The surface that this binder covered on avian (Neognathae) glucose-6-phosphate 1-dehydrogenase comprised an exposed β-strand edge, a largely hydrophobic groove between helices, and a rim of charged side chains. The binder, a 74-residue miniprotein, laid its third strand along the edge and its helix in the groove. All structures and outcomes were computed, not measured, with each change judged from a predicted complex.

Target sequence: MGSRASVRGAAGPEPAGAMAGLSRSEVCGLLRQELSRDGAFGEPHAFVIFGASGDLARKKIYPTIWWLFRDGLLPDATFVVGFARTQLTVAQLREQTLPYMKAAPSEQAQLEAFFERQSWVRGQYGDPEAFRRLDAHLRALPGGPRAHRLFYLALPPGVYAPVTRHIRQACMGDGYGGAFG

Starting binder: MSVRREDDATIVDYDYRRRDEDGRERVLAARLVYIFKNGNPIVIAITDRDLSLEDFKEALARFLLLFYRYLRSR

Computed backbone of the complex, before any changes:
Amino acid sequence: MGSRASVRGAAGPEPAGAMAGLSRSEVCGLLRQELSRDGAFGEPHAFVIFGASGDLARKKIYPTIWWLFRDGLLPDATFVVGFARTQLTVAQLREQTLPYMKAAPSEQAQLEAFFERQSWVRGQYGDPEAFRRLDAHLRALPGGPRAHRLFYLALPPGVYAPVTRHIRQACMGDGYGGAFG
Amino acid sequence: MSVRREDDATIVDYDYRRRDEDGRERVLAARLVYIFKNGNPIVIAITDRDLSLEDFKEALARFLLLFYRYLRSR
Repeated sequence: MGSRASVRGAAGPEPAGAMAGLSRSEVCGLLRQELSRDGAFGEPHAFVIFGASGDLARKKIYPTIWWLFRDGLLPDATFVVGFARTQLTVAQLREQTLPYMKAAPSEQAQLEAFFERQSWVRGQYGDPEAFRRLDAHLRALPGGPRAHRLFYLALPPGVYAPVTRHIRQACMGDGYGGAFG
Repeated sequence: MSVRREDDATIVDYDYRRRDEDGRERVLAARLVYIFKNGNPIVIAITDRDLSLEDFKEALARFLLLFYRYLRSR
């Protein structure tokens, strides 16, 4: 990824070619390196999954986030928020995702810690009020006003633009201001 | 890879080749949208929906690395 990768004063995302040449092991090593540095990545992360009750999330996205969490590839204070039209409790989410996570018996403490970081906001993707509720939920997470927010759209392409617009209007995290510019 | 600006957003489109566990070569399409308001960036990530679990691991790890480096470069 990257851009004219240099776009933001030479400080933008890495060029696509540089990322394409890295093995997964190298990417993971670089992730751990970024997480071990003082500063910006000691802040909480809020990983928001749109379409969180669907097949893509259940079978692939949640198991992937579990792998990242288990292997130390996320900040310790990472919280995962499902956003979907269907309400799930954390117990229901655990039941639906656990078969695809393949957690070993030795990983039970990590698994409990993983599910302690899950929460849910029910809402429709065309409803601006649902996005205001999502923003309020994110601000209420531990360290939430300063958290980095990443929104993963596990949705049909036809709704990408309106969902992005709602995020821009309601979920920008203004309470984070200044710490990372 | 391409980069463009639209108002307060920077859009990065990324394709790369990788080999899945079946040996088939894939081009993974991804879009990162960096949105800045009052200096507080967020990232919206979209990937190809037909990825295997191993492809999602590749995509998300790379997205996080790009995201973390972007935040650090601010």

Each mutant carried swaps in the binder and was compared with the parent, the best design up to that point.

The first mutant was p.Thr10Asp/p.Asn40Ile/p.Ser52Trp. Binder Asn40 had rested against target Tyr176, while Thr10 and Ser52 only grazed target Val7 and Lys60. The set was annotated as affinity-reducing in the prediction. Ile40 still met Tyr176, Asp10 found no steady partner, and the bulk of Trp52 added no packing. These small changes did not explain the decline.

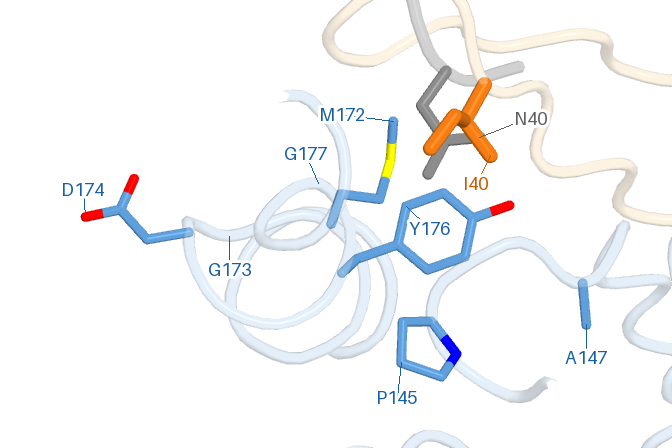
Binder p.Asn40Ile near target Met172 and Tyr176, with the old side chain gray, the new one orange and target residues blue. These views use one predicted model apiece and draw its polar contacts as dashes; the discussion ignores those that don't recur across predictions.

In p.Ile46Gln/p.Leu53Tyr/p.Leu60Lys, the original Ile46 had touched target Tyr160, Leu53 had touched target Lys60, and Leu60 had sat among target Phe47, Thr64, Leu68 and Tyr152. With these swaps, predicted association deteriorated sharply, and the binder could not be placed reliably. Burying a lysine's charge in a mostly nonpolar pocket was a plausible cause, though the other swaps may have contributed.

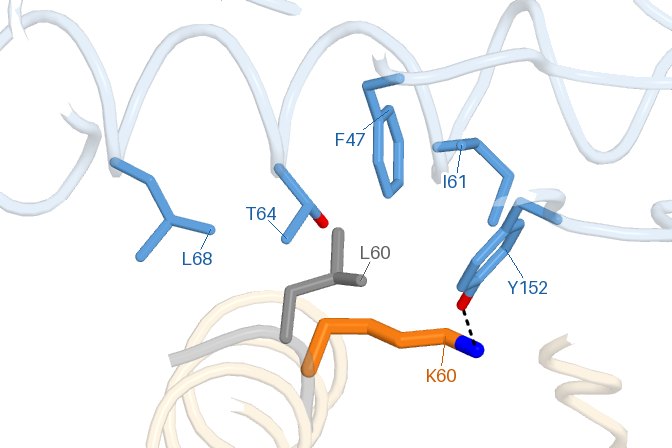
Binder p.Leu60Lys with target Phe47, Thr64, Leu68 and Tyr152.

Next came p.Asp7Glu/p.Ala30Asp/p.Val43Ala. Only Val43 had a steady contact, a backbone hydrogen bond to target Phe151. Computed against the parent, the outcome was flat for binding. Glu7 formed a salt bridge with target Arg165, and Ala43 leaned on target Phe151 and Leu153. The binder shifted so that its Ile44 took up backbone bonding to those residues, which may have compensated for the lost bond.

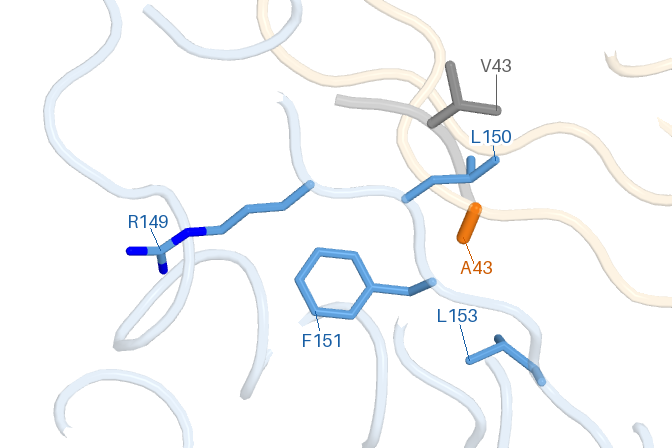
Binder p.Val43Ala beside target Leu150, Phe151 and Leu153.

The mutant p.Val43Ser/p.Leu71Lys/p.Ser73Ala altered the same strand position and the end of the helix, where Leu71 had lain against target Phe41 and His148 and Ser73 had brushed target Ala11. It appeared inconsequential for predicted binding. Ser43 touched Phe151 without the backbone bond. Lys71 kept the leucine's packing and hydrogen-bonded to target His45 and His148. Lysine probably fitted here because its hydrocarbon stem could pack while its tip found polar partners.

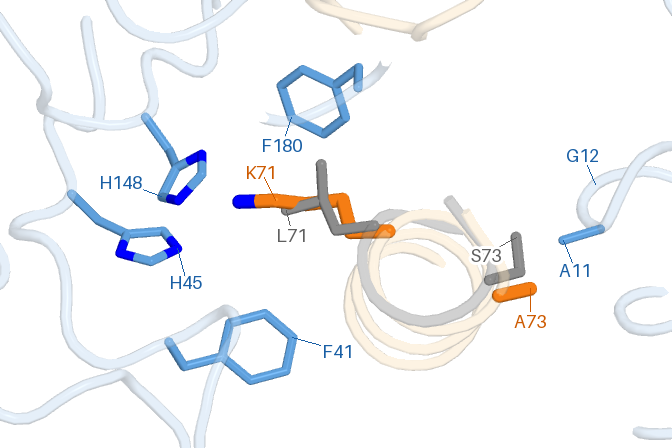
Binder p.Leu71Lys/p.Ser73Ala near target Ala11, Phe41, His45 and His148.

On the second strand, p.Ile35Val/p.Phe36Tyr replaced an isoleucine that lay against target Arg168 and Met172 and a phenylalanine that scarcely reached Met172. The pair was predicted to be neutral for binding. Val35 kept the same partners and Tyr36 merely skimmed target Gly12, so these conservative swaps apparently left the interface much as it was.

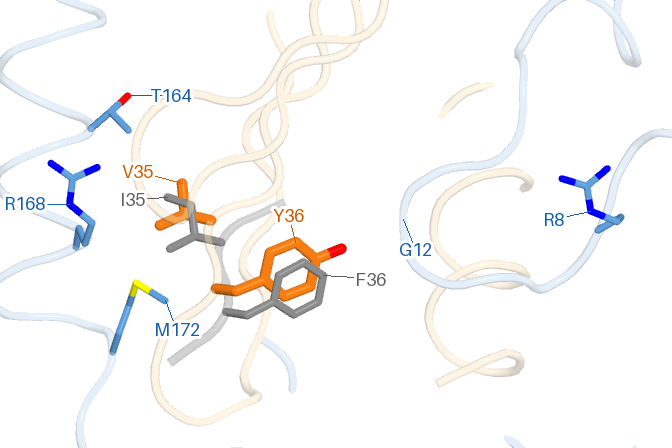
Binder p.Ile35Val/p.Phe36Tyr with target Gly12, Arg168 and Met172.

In p.Glu6Trp/p.Phe36Met/p.Thr47Val, Glu6 had lacked a steady partner, Phe36 had been marginal, and Thr47 had hydrogen-bonded to target Tyr152. The computed annotation was affinity-neutral. The binder shifted, Trp6 and Met36 made no lasting contact, and Val47 packed against Tyr152. Valine resembles threonine in shape but has no hydroxyl, so the hydrogen bond seemed replaceable by nonpolar contact.

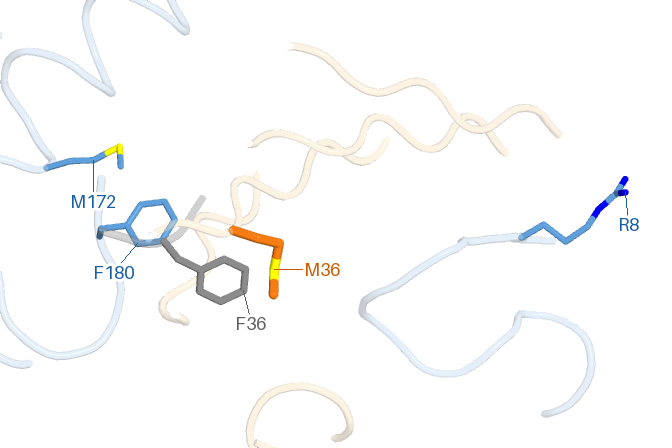
Binder p.Phe36Met near target Arg8, Met172 and Phe180.

The mutant p.Leu32Ala/p.Leu60Glu changed Leu32, which had no steady target contact, and Leu60, in the pocket lined by target Phe47 and Leu68. With this pair, modelled association fell steeply, and no dependable binding position emerged. Charges of either sign at binder position 60 had now accompanied the same result, suggesting that the pocket needed a hydrophobic occupant. Shortening Leu32 might also have weakened the binder's fold.

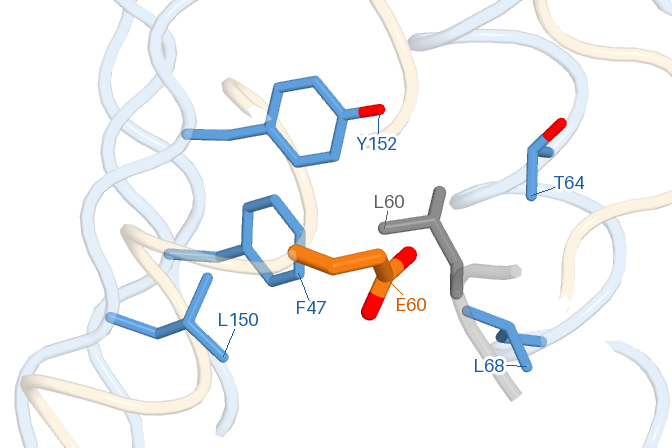
Binder p.Leu60Glu, laid onto the parent's pose, with target Phe47, Leu68 and Tyr152.

Three loop residues changed in p.Asp8Ile/p.Arg49Gln/p.Ser52Ala. Asp8 had formed a salt bridge with target Arg168, while Arg49 and Ser52 had lightly touched target Leu56 and Lys60. Relative to the parent, computed binding was level. The binder shifted, Ile8 lost the bridge, and Gln49 settled against Leu56. Exposed salt bridges compete with water, so this one may have been worth little.

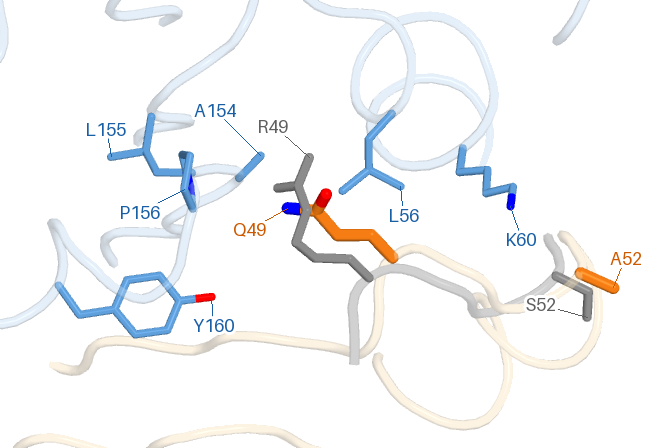
Binder p.Arg49Gln/p.Ser52Ala near target Leu56 and Lys60.

The mutant p.Ile35Leu/p.Thr47Ile revisited the isoleucine against target Arg168 and Met172 and the threonine bonded to target Tyr152. It appeared beneficial to predicted binding and became the parent. Leu35 kept its partners and Ile47 packed on Tyr152. Elsewhere, binder Tyr68 gained a hydrogen bond to target His45, and binder Lys57 no longer sat near the like charge of target Arg24. Mutants with valine at either position had been neutral, so the longer side chains may have fitted more snugly, but neither swap was tested alone.

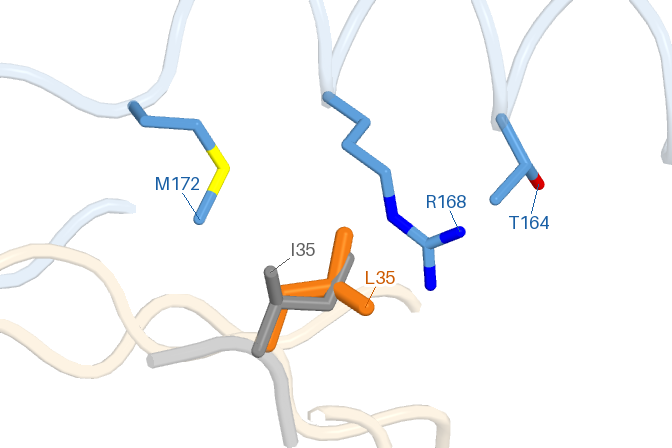
Binder p.Ile35Leu with target Thr164, Arg168 and Met172.

Within the helix, p.Leu53Val/p.Lys57Arg/p.Leu64Phe replaced Leu53, which touched target Lys60 and Pro63; Lys57, which lay along target Thr64 and Trp67; and Leu64, which met target Leu68. The set was predicted to be strongly unfavorable for binding. Phe64 reached further, to target Leu31, Phe47, Leu74 and Leu150, but binder Ala61 came away from target Trp67, and Arg57 approached the like-charged target Arg70. Crowding and repulsion may have outweighed the added packing.

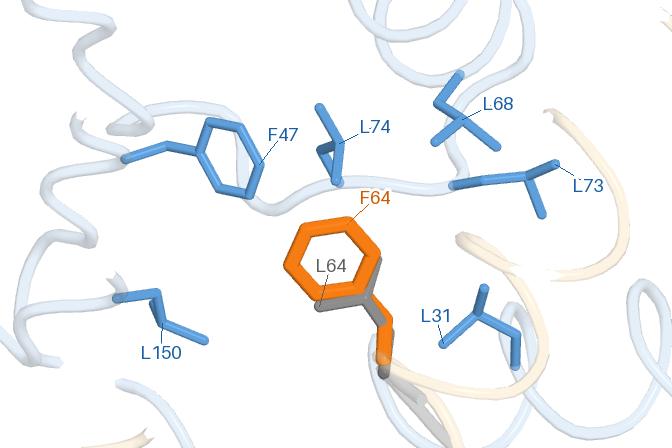
Binder p.Leu64Phe among target Leu31, Phe47, Leu68, Leu74 and Leu150.

In p.Val43Asp/p.Leu66Val, the parent's Val43 had bonded through its backbone to target Arg149 and Phe151, and Leu66 had grazed target Pro15 and Met19. The prediction marked it as affinity-reducing. Asp43 held only the bond to Phe151, and Val66 remained marginal. Since mutants with alanine or serine at position 43 had been tolerated, a charge beside target Leu150 was one suspect, and valine's poor helix-forming tendency another.

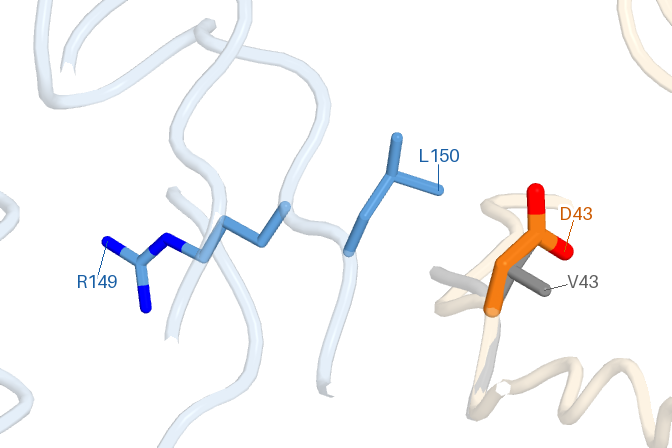
Binder p.Val43Asp beside target Arg149 and Leu150.

The swaps p.Leu35Met/p.Phe63Leu/p.Arg69Lys affected Leu35, against target Arg168 and Met172; Phe63, with no steady target contact; and Arg69, salt-bridged to target Glu34. With them, association seemed to weaken in the model. Met35 additionally reached target Thr164, but Lys69 hardly touched Glu34. Losing arginine's reach and broad charged group could have been costly, as could altered packing within the binder at position 63.

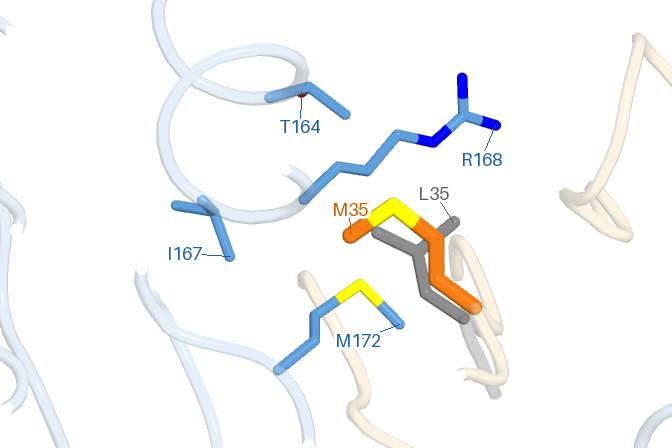
Binder p.Leu35Met with target Thr164, Arg168 and Met172.

The mutant p.Leu64Tyr/p.Leu65Phe put rings in place of Leu64, next to target Leu68, and Leu65, among target Met19, Val27, Leu30 and Leu31. Computed against the parent, the outcome was negative for binding. Tyr64 reached the same residues as Phe64 had, Phe65 traded target Val27 for Glu34, and binder Tyr68 lost its hydrogen bond to target His45. Again, aromatic bulk in the groove seemed to displace neighboring contacts.

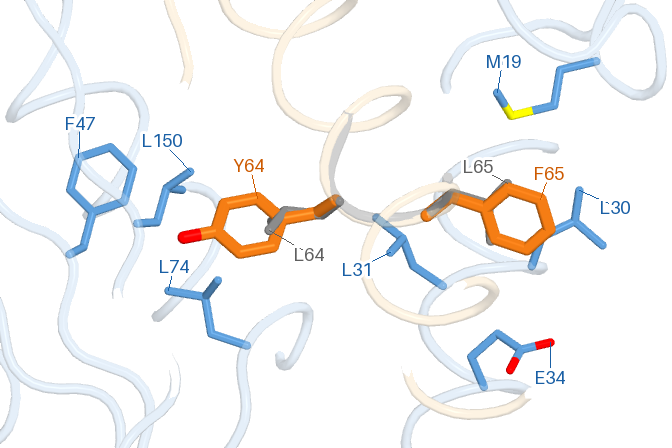
Binder p.Leu64Tyr/p.Leu65Phe with target Met19, Leu31, Phe47 and Leu150.

In p.Val12Ile/p.Ile44Val, Val12 had no steady partner, whereas Ile44 had nestled among target Phe151, Leu153, Thr164 and Ile167. The pair appeared detrimental to modelled binding. Ile12 likewise found no partner, and Val44 retained only Leu153. Removing a single carbon probably left this hydrophobic hollow underfilled.

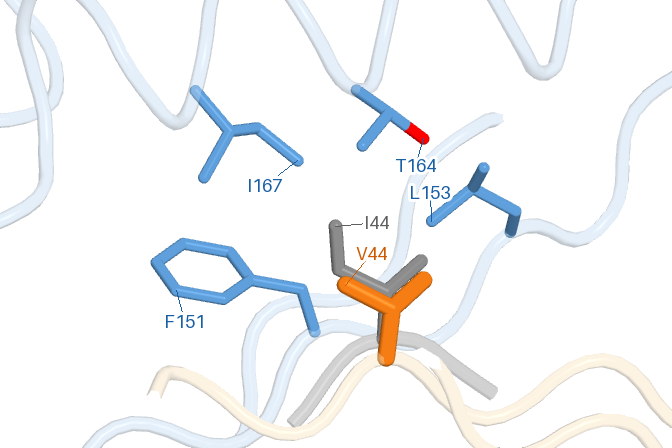
Binder p.Ile44Val with target Phe151, Leu153, Thr164 and Ile167.

The mutant p.Ile44Ser/p.Glu58Gln/p.Tyr70Glu changed that same isoleucine, along with Glu58, salt-bridged to target Arg24, and Tyr70, resting on target Pro13. It was predicted to be unfavorable for binding. Ser44 touched only target Leu153, Gln58 exchanged its bridge for a hydrogen bond to the backbone of target Leu22, and Glu70 lost contact. The binder shifted, and its Ala45 lost backbone pairing with the target. This fitted a need for bulk at position 44, though all three swaps gave something up.

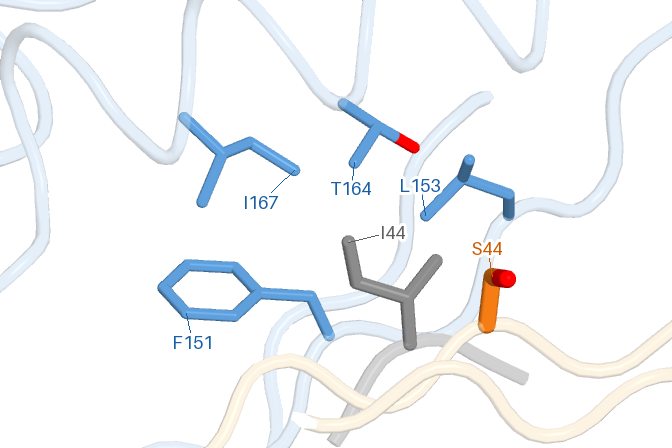
Binder p.Ile44Ser with target Phe151, Leu153, Thr164 and Ile167.

In p.Asp15Asn/p.Val43Pro/p.Ala45Phe, Asp15 had lacked a steady contact and Val43 had paired with the backbone of target Arg149 and Phe151. Ala45 had paired with target Phe151 and Leu153 while touching Tyr152. The computed annotation was strongly affinity-enhancing, and this mutant became the parent. The binder shifted, and Asn15 hydrogen-bonded to target Ser6. Pro43, which has no amide hydrogen, lost the Arg149 bond but kept the one to Phe151 and packed on target Leu150. Phe45 preserved its backbone pairing and set its ring against target Phe47, Leu150 and Tyr152. It plausibly filled space that alanine had left empty, although no swap was isolated.

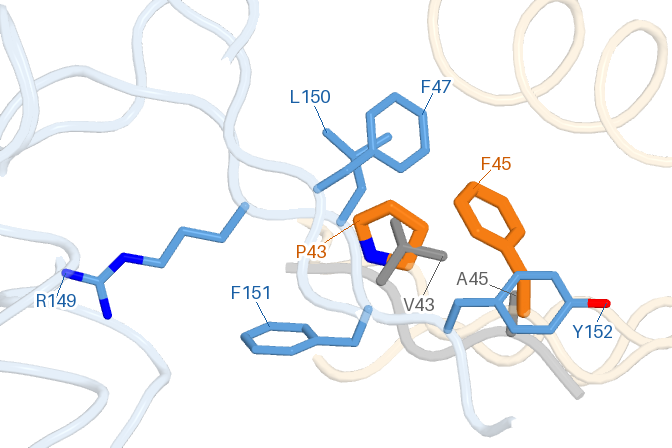
Binder p.Val43Pro/p.Ala45Phe with target Phe47, Leu150, Phe151 and Tyr152.

In p.Leu51Glu/p.Lys57Met, the backbone of Leu51 had hydrogen-bonded to target Lys60, and Lys57 had lain along target Thr64 and Trp67. With these swaps, predicted association deteriorated greatly. Glu51 kept the backbone bond, while Met57 moved to target Trp67 and Leu68. The binder shifted, its Glu54 lost a salt bridge to target Arg24, and its Arg49 lost a backbone bond to target Lys60. The more hydrophobic methionine may have drawn the helix out of position, but Glu51 could also have been responsible.

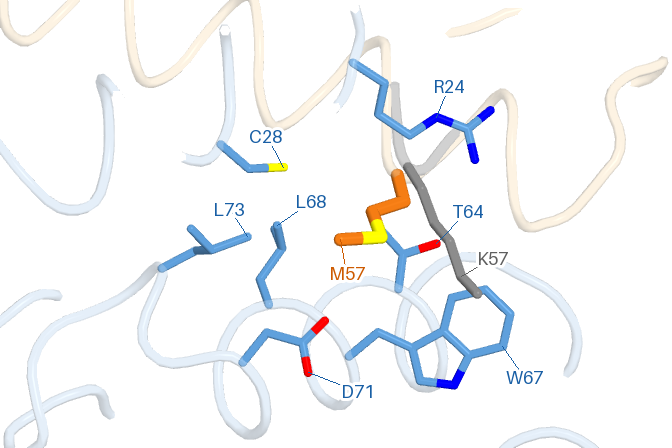
Binder p.Lys57Met near target Arg24, Thr64, Trp67 and Leu68.

The best design was therefore p.Asp15Asn/p.Ile35Leu/p.Val43Pro/p.Ala45Phe/p.Thr47Ile, which had a confidently modelled interface and was predicted to bind far better than the starting binder.

Final binder: MSVRREDDATIVDYNYRRRDEDGRERVLAARLVYLFKNGNPIPIFIIDRDLSLEDFKEALARFLLLFYRYLRSR

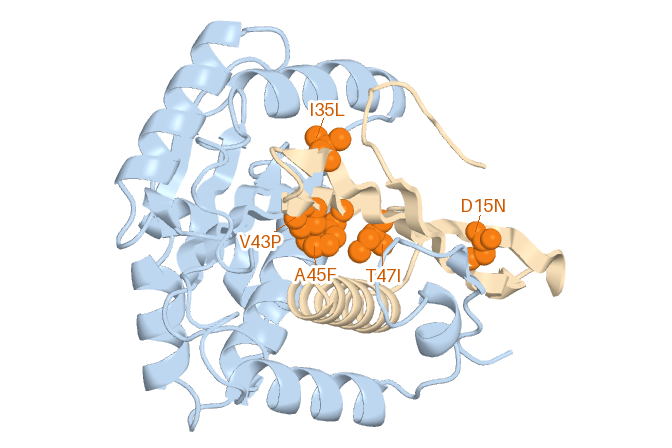
The whole final complex, with the target pale blue, the binder pale orange and side chains that differ from the start as orange spheres.

The predictions favored a binder strand paired with the backbone of target Phe151 and Leu153 and furnished with hydrophobic side chains: Pro43 on target Leu150, Ile44 against target Phe151 and Leu153, aromatic Phe45 toward target Phe47, and Ile47 on target Tyr152. Binder Leu35 covered target Arg168 and Met172 alongside. In the helix they favored leucines at binder positions 60, 64 and 65, with Lys57 along target Trp67 and with Glu54 and Arg69 meeting target Arg24 and Glu34 at the rim.

Because the swaps came in groups, these preferences remained inferences. The predictions argued against a charge at binder position 60, aspartate at 43, a smaller residue at 44, aromatic rings at 64 and 65, and replacing Lys57. Extra bulk seemed to suit this target where the binder's strand had left room, but not where its helix already filled the groove.